Redesigning a minibinder for a clostridial anti-sigma factor antagonist

The target is an anti-sigma factor antagonist from Clostridia.

Target sequence: MVKLEEQEKELTAFLSGDIDHHTAKEIREAIDLKAEQCRPEQLILDFKDVTFMDSSGIGLVMGRYKLMKELGGSVTVVHVSAHIRKVMILAGLDKLAVIQK

Starting minibinder sequence: SNESEAERKQRLLTQILQLIGQIIELFVQGKKVSNPEVQRLLREIRRIAKNLPDSPSVQDLLDWFYDFIQ

The two are predicted to dock like this:
Amino acid sequence: MVKLEEQEKELTAFLSGDIDHHTAKEIREAIDLKAEQCRPEQLILDFKDVTFMDSSGIGLVMGRYKLMKELGGSVTVVHVSAHIRKVMILAGLDKLAVIQK
Amino acid sequence: SNESEAERKQRLLTQILQLIGQIIELFVQGKKVSNPEVQRLLREIRRIAKNLPDSPSVQDLLDWFYDFIQ
Repeated sequence: MVKLEEQEKELTAFLSGDIDHHTAKEIREAIDLKAEQCRPEQLILDFKDVTFMDSSGIGLVMGRYKLMKELGGSVTVVHVSAHIRKVMILAGLDKLAVIQK
Repeated sequence: SNESEAERKQRLLTQILQLIGQIIELFVQGKKVSNPEVQRLLREIRRIAKNLPDSPSVQDLLDWFYDFIQ
């Protein structure tokens, strides 16, 4: 599930529950629609309430980086568990986005 | 080896993630997709992916990665 909050030049996507093949599409579409409308300088992906993530989640972040780069903005990932953070770093996502604890 | 199918799938996926990370590092250094080392790593990803069980979530990852490098 995803909840979106826009504040000035910042768009925050609060992710919750499972991120897998079935949910990633809905999350991606919601984020992309809003980001293209408001063209934020920063997209924040908040993982606080994420309970499970598979490789679809890595693709989700990678795709949002490409979109935000095209819009001239950046991506920040926050509140990731130690396990999810390790997987993101393994995939090189820390080279593309800011990843906070 | 006493590796289960699930463990084998996870091991192969971990290898793919490591290779993706290596390619991303090369791009950060200014290399392009035509770079021979990038091409070698892409061939390795394709080789390993042929050995993975069909998985929509892995396909999501690979689809975005292949789009990312174009």

All structures here are computer models, and the binding outcomes are predictions drawn from them rather than measurements.

How does predicted affinity change with W64D? Prediction: It rises. In the binder's third helix, W64 lies against target R28, G59 and G63, while the smaller aspartate keeps only G59. Lost contacts don't explain a gain, though an acid may suit the neighborhood of the positively charged R28. This variant becomes the parent sequence.

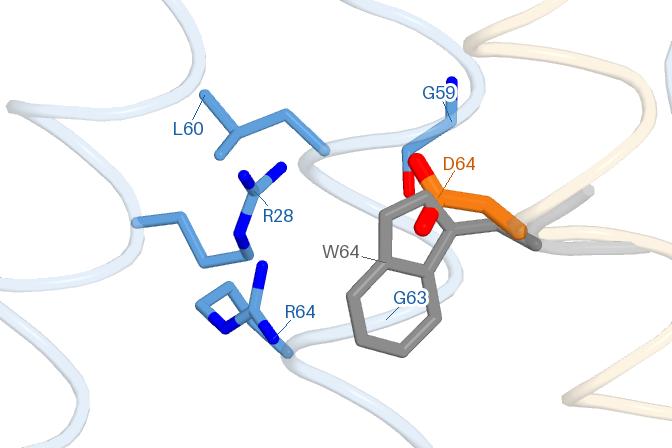
W64D near target R28, G59 and G63, with the old side chain in gray, the new one in orange and target residues in blue. Here and below, any dashes link polar atoms that lie close in one sampled model; some don't hold up in repeat predictions, and the text doesn't count them.

Would V58S with F68N leave binding unaffected? Prediction: No, binding would drop sharply. In the parent's third helix, V58 makes a backbone hydrogen bond to target S55, and F68 rests on target M62, Y65 and L96. The variant has no reliable placement on the target. Putting a polar amide on that greasy patch is a plausible cause, but the serine may contribute.

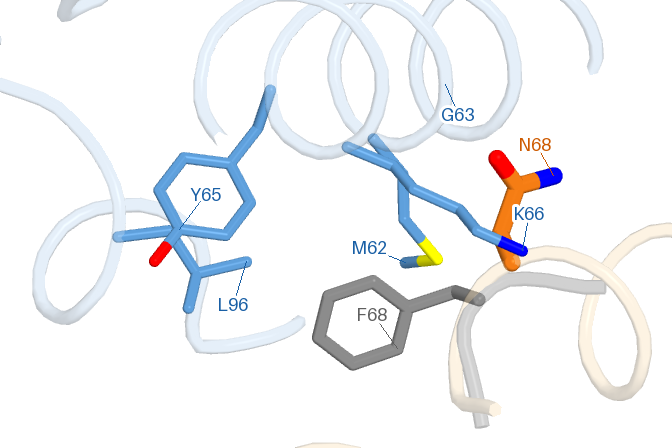
F68N overlaid on the parent's pose, near target M62, Y65 and L96.

Is the variant with E25A and D67N a stronger binder than the parent sequence? Prediction: No, about equivalent. In the first helix, E25 only grazes target K95, and alanine settles against it. N67 gives up the salt bridge to target K66 but keeps the backbone hydrogen bond, while binder D64 gains a salt bridge to target R28. Neither replaced charge looks essential, and the parent stays.

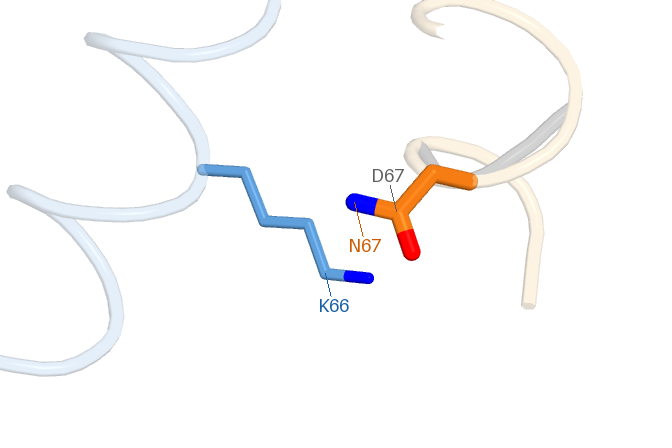
D67N beside target K66.

Are I20Y and F65W together harmful or helpful to the complex? Prediction: Very harmful. Binder I20 lightly touches target M62 and A91 from the first helix, and F65 presses on M62 from the third. With both enlarged, the model finds no convincing complex, perhaps because the space around that methionine is too tight.

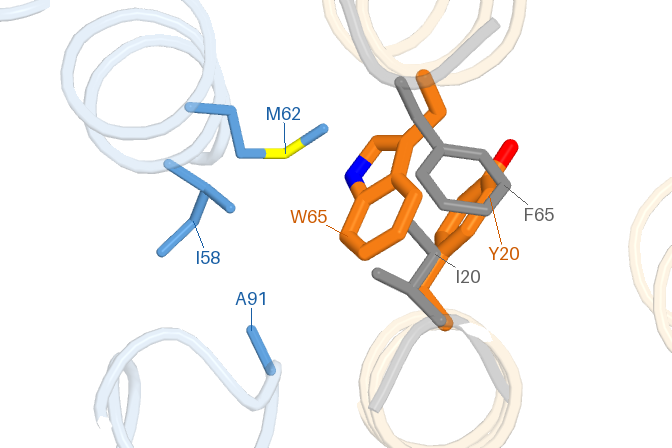
F65W and I20Y near target I58, M62 and A91.

What do L17A and V58L do to predicted affinity? Prediction: It falls. Binder L17, in the first helix, sits against target I58 and L90, whereas alanine just brushes L90 and A91. Binder L58 keeps the backbone bond to target S55, but binder L13 loses its contact with that serine. Thinner hydrophobic packing is a likely cost, though the two substitutions can't be separated.

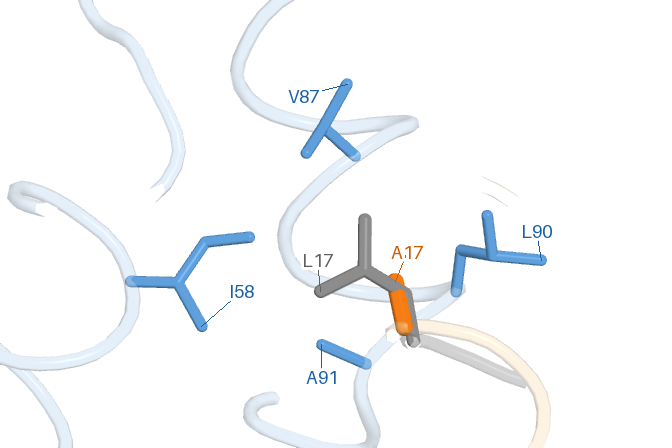
L17A near target I58, V87, L90 and A91.

Is binding indifferent to L17K with F68I? Prediction: No, it would drop steeply. No dependable pose emerges. Lysine brings a charge to where binder L17 meets target I58 and L90, and isoleucine replaces the ring on target M62, Y65 and L96 with a shorter, branched shape. Either could be responsible.

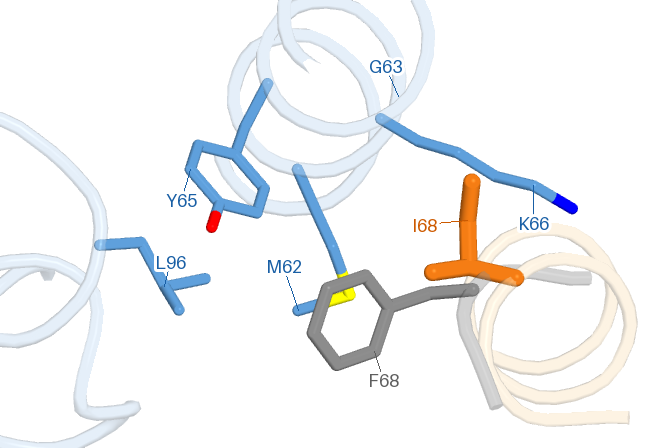
F68I overlaid on the parent's pose, near target M62, Y65 and L96.

Does the E25V variant bind more strongly than the parent sequence? Prediction: No, about the same. Valine skims target K95 just as glutamate does, and binder I24 picks up a contact with that lysine. So light a touch appears to demand no particular chemistry, and the parent is kept.

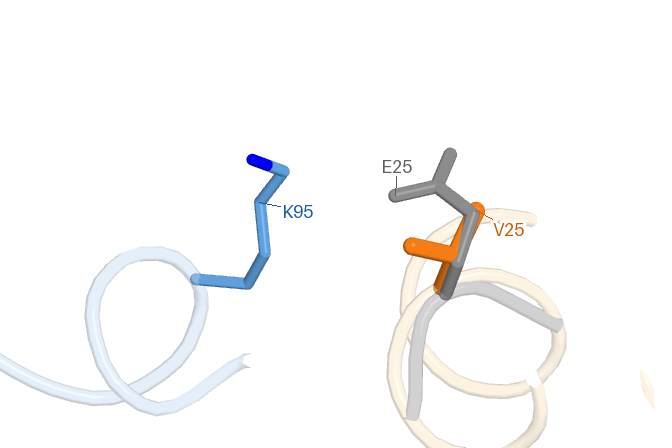
E25V beside target K95.

Does F65Y help or harm the complex? Prediction: It does a great deal of harm. The binder's tyrosine still lies on target M62, and binder D64 even gains a salt bridge to target R28, so the contacts don't account for the loss. The only addition is a hydroxyl, which may be crowded or buried without a hydrogen-bonding partner.

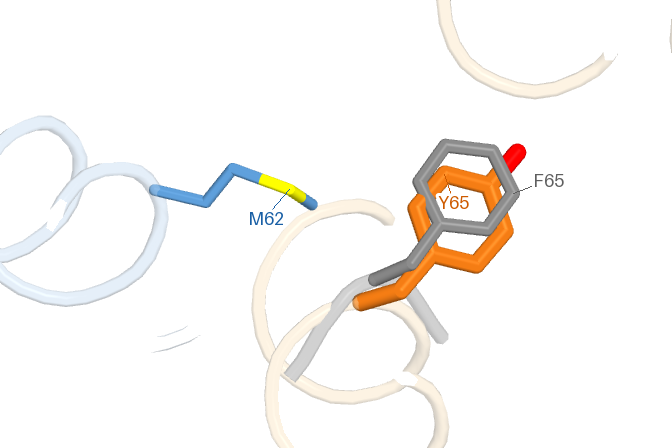
F65Y beside target M62.

How does predicted affinity respond to P53R and F68L? Prediction: It rises. Binder position 53 lies in a loop and has no lasting contact with the target as either residue. L68 keeps target M62 and Y65 and trades L96 for K66. Elsewhere, binder I20 and L61 now pack against M62, and binder V28 against target K95. Leucine may let the helices seat more snugly, but an indirect effect of the loop is also possible. Both substitutions join W64D in the parent sequence.

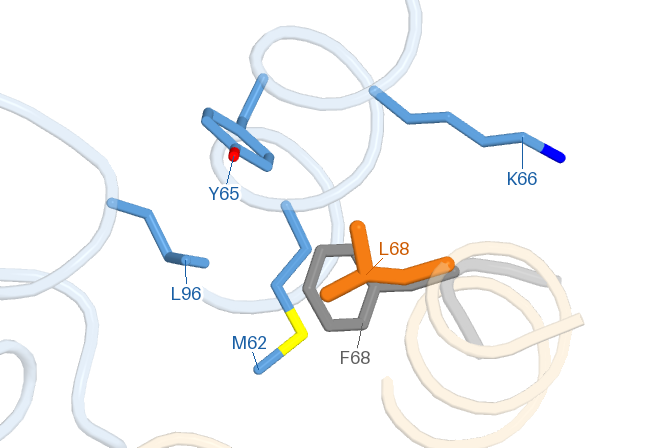
F68L near target M62, Y65, K66 and L96.

Would binding stay the same with L17S and L61I? Prediction: No, it would fall a long way. In the new parent, L17 leans on target L90, and L61 in the third helix spans target S55, I58 and M62. The variant cannot be placed with confidence. Serine removes hydrophobic surface and isoleucine moves a branch next to the backbone, so both could disturb this packing.

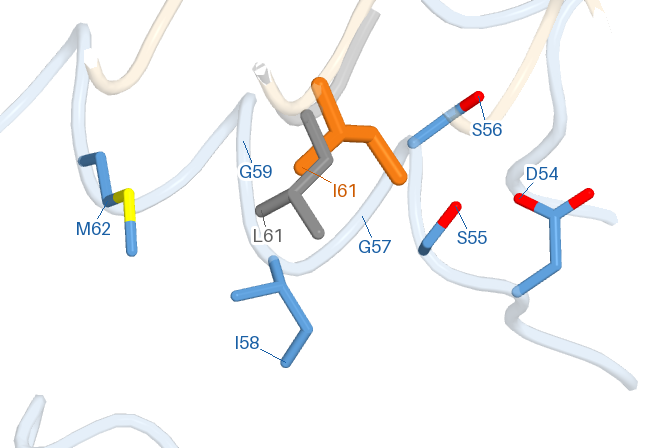
L61I overlaid on the parent's pose, near target S55, I58 and M62.

Do G21V and F65W make a stronger binder than the parent sequence? Prediction: No, a far weaker one. Binder G21, in the first helix, passes close to target L90, A91 and G92, and F65 covers target M62. The model settles on no clear pose. Valine may crowd the first site, but since even tyrosine alone is costly at 65, tryptophan could be enough to explain the loss.

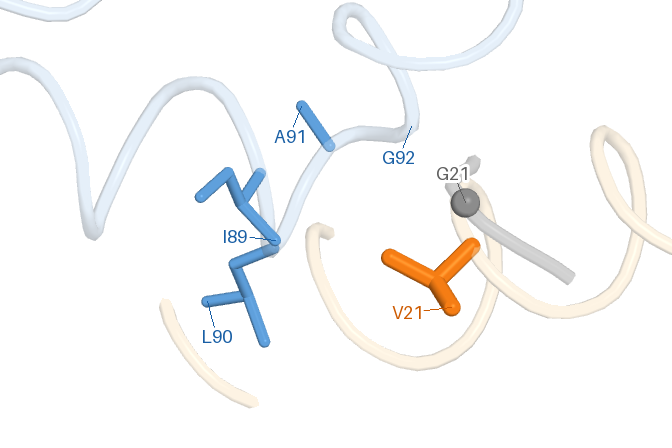
G21V overlaid on the parent's pose, near target L90, A91 and G92.

Is V38I with D67N harmful or helpful? Prediction: Neither, roughly neutral. Position 38, in the binder's second helix, has no consistent target contact before or after. N67 loses the salt bridge to target K66 but retains its packing and backbone bond. Binder I20 and L68 also slip off target M62 and K66, respectively. The charge at 67 again seems dispensable, and the parent is unchanged.

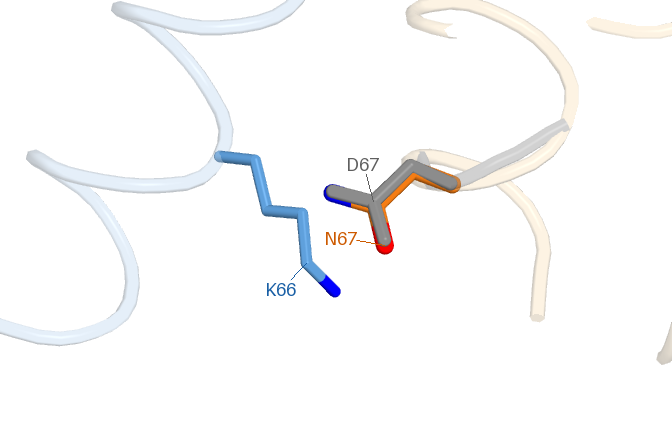
D67N next to target K66.

What happens to predicted affinity with E25A alone? Prediction: It holds steady. In this parent, E25 both lies against target K95 and forms a salt bridge with it, and alanine preserves only the packing. The ion pair apparently adds little, as is common where water competes for the charges. E25 stays.

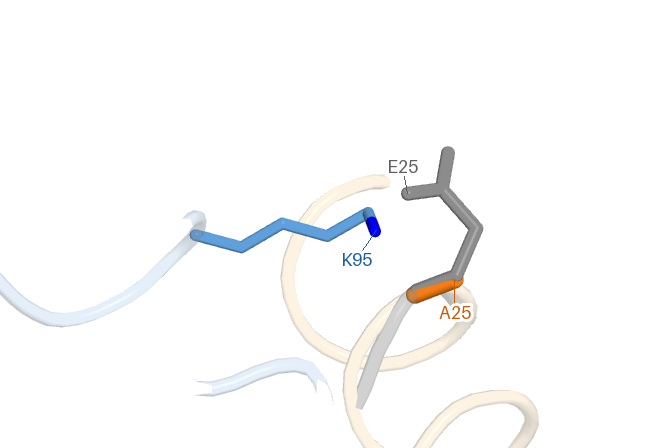
E25A beside target K95.

Would I20M with G21N leave binding unaffected? Prediction: Yes, essentially unaffected. Binder M20 has only glancing contact with target M62 and A91, where isoleucine packs against M62. N21 does much more than glycine, nestling against target L90, A91 and G92 and hydrogen bonding to K95 and the backbone of I89 and L90. Binder L17 also reaches A91, but K95 loses its salt bridge with binder E25 and its contact with binder V28. Gains and losses may cancel, and neither substitution is kept.

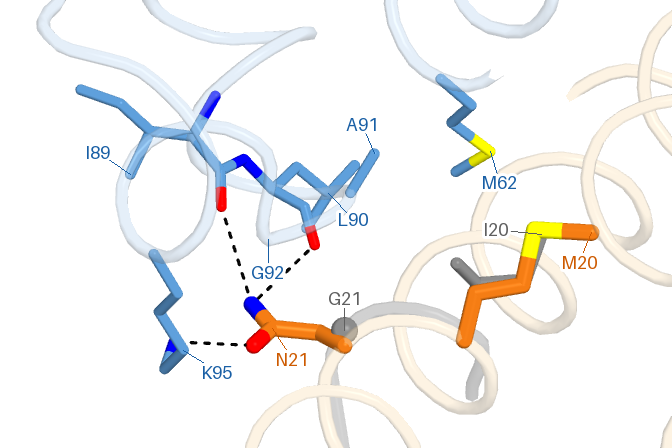
G21N and I20M near target M62, I89, L90, A91, G92 and K95.

Does the variant with G21Y and V58H outbind the parent sequence? Prediction: No, it is much weaker. No trustworthy complex forms in the model. Asparagine can fit at binder position 21, but a tyrosine ring may be too large beside target L90, A91 and G92. Histidine could also unsettle the place where V58's backbone bonds to target S55.

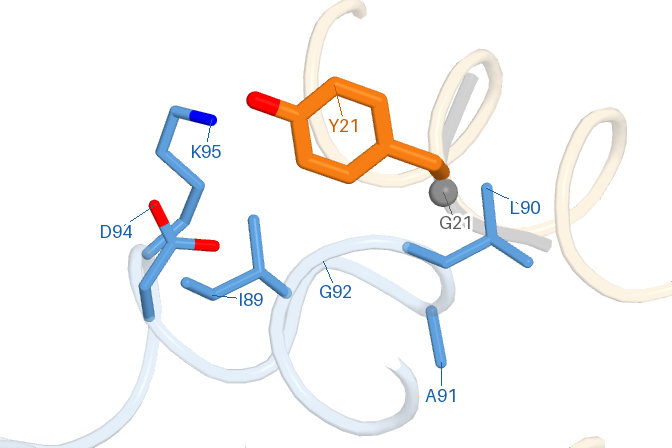
G21Y overlaid on the parent's pose, near target L90, A91, G92 and K95.

Do I20F and D64F help or hurt the complex? Prediction: They hurt it badly. The pose becomes uncertain. Binder D64 touches target G59 and pairs with target R28, a salt bridge that phenylalanine cannot make. Yet the starting design accommodates tryptophan there, so suspicion also falls on the ring at 20, which may crowd target M62.

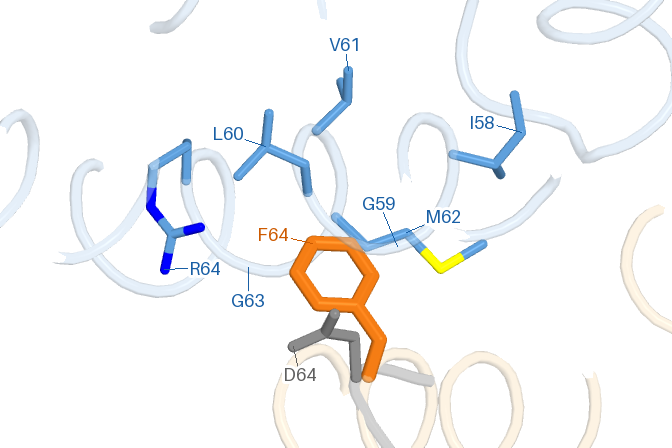
D64F overlaid on the parent's pose, near target G59, M62 and G63.

How does E25N shift predicted affinity? Prediction: It stays about level. Asparagine loses the salt bridge and makes only faint contact with target K95. As with alanine and valine, dropping the charge seems to cost little, and the parent stands.

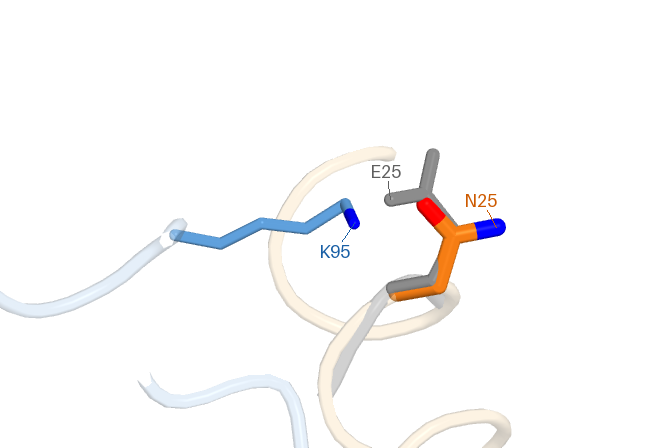
E25N beside target K95.

Would binding be unchanged by L61F? Prediction: No, it would drop. Phenylalanine meets the same target residues as leucine: S55, I58 and M62. However, binder I20 loses its packing on M62, and binder D60 its packing on target S56. The larger ring may wedge its neighbors away from the surface.

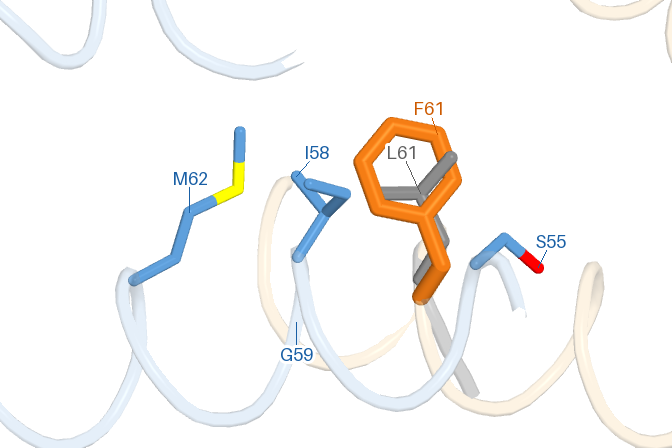
L61F near target S55, I58, G59 and M62.

Is the variant with L17F and Q18E a stronger binder than the parent sequence? Prediction: No, equivalent. Binder F17 extends the leucine's contact with target L90 to S55, I58, V87 and A91, while E18 rests on L90 as glutamine does. There seems to be room for a ring at 17, but the wider contact brings no predicted gain for the pair, and the parent is retained.

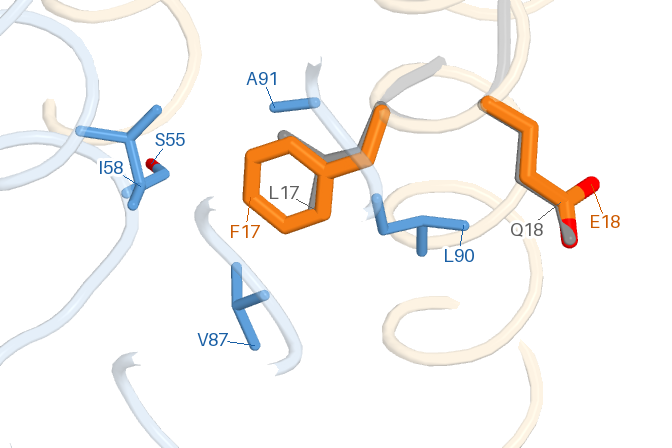
L17F and Q18E near target S55, I58, V87, L90 and A91.

The best design overall carries P53R, W64D and F68L. It has a confidently modeled interface and is predicted to bind far better than the starting minibinder.

Final sequence: SNESEAERKQRLLTQILQLIGQIIELFVQGKKVSNPEVQRLLREIRRIAKNLRDSPSVQDLLDDFYDLIQ

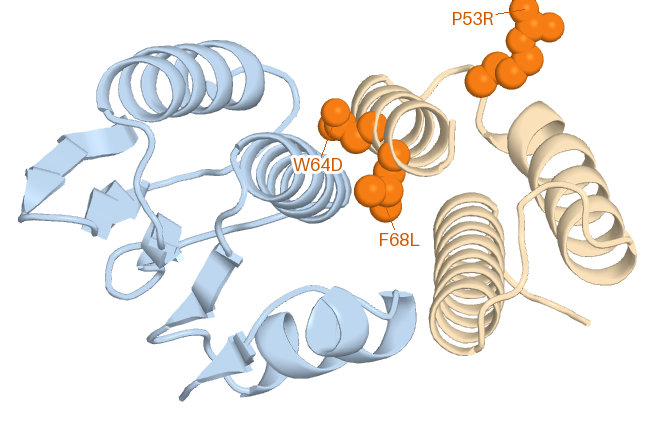
The whole final complex, with the target in pale blue, the binder in pale orange and the side chains that differ from the start as orange spheres.

The predictions favor a binder whose first and third helices fit closely around target M62, with isoleucine at binder position 20, leucine at 61 and 68, and phenylalanine at 65. The clearest warnings are against tyrosine at 65 and phenylalanine at 61, each unfavorable on its own. Tryptophan at 65, aromatic rings at 20, and asparagine or isoleucine at 68 also look risky, although each was tried only alongside another substitution.

Toward target L90, paired substitutions suggest that binder position 17 needs a sizable hydrophobe, leucine or phenylalanine, rather than alanine, serine or lysine. With the same caveat, the models accept glycine or asparagine at 21 but not valine or tyrosine, and prefer to keep valine at 58.

Among the polar contacts, aspartate is favored over tryptophan at binder position 64, near target R28. Binder S57 and D60 hydrogen bond to target H21 and S56, with S57 also reaching D54 and S55, but neither was varied. The salt bridges from binder E25 to target K95 and from binder D67 to target K66 appear optional. Overall, the predictions favor well-sized hydrophobic side chains at the center of the interface and leave more freedom at these two charged positions.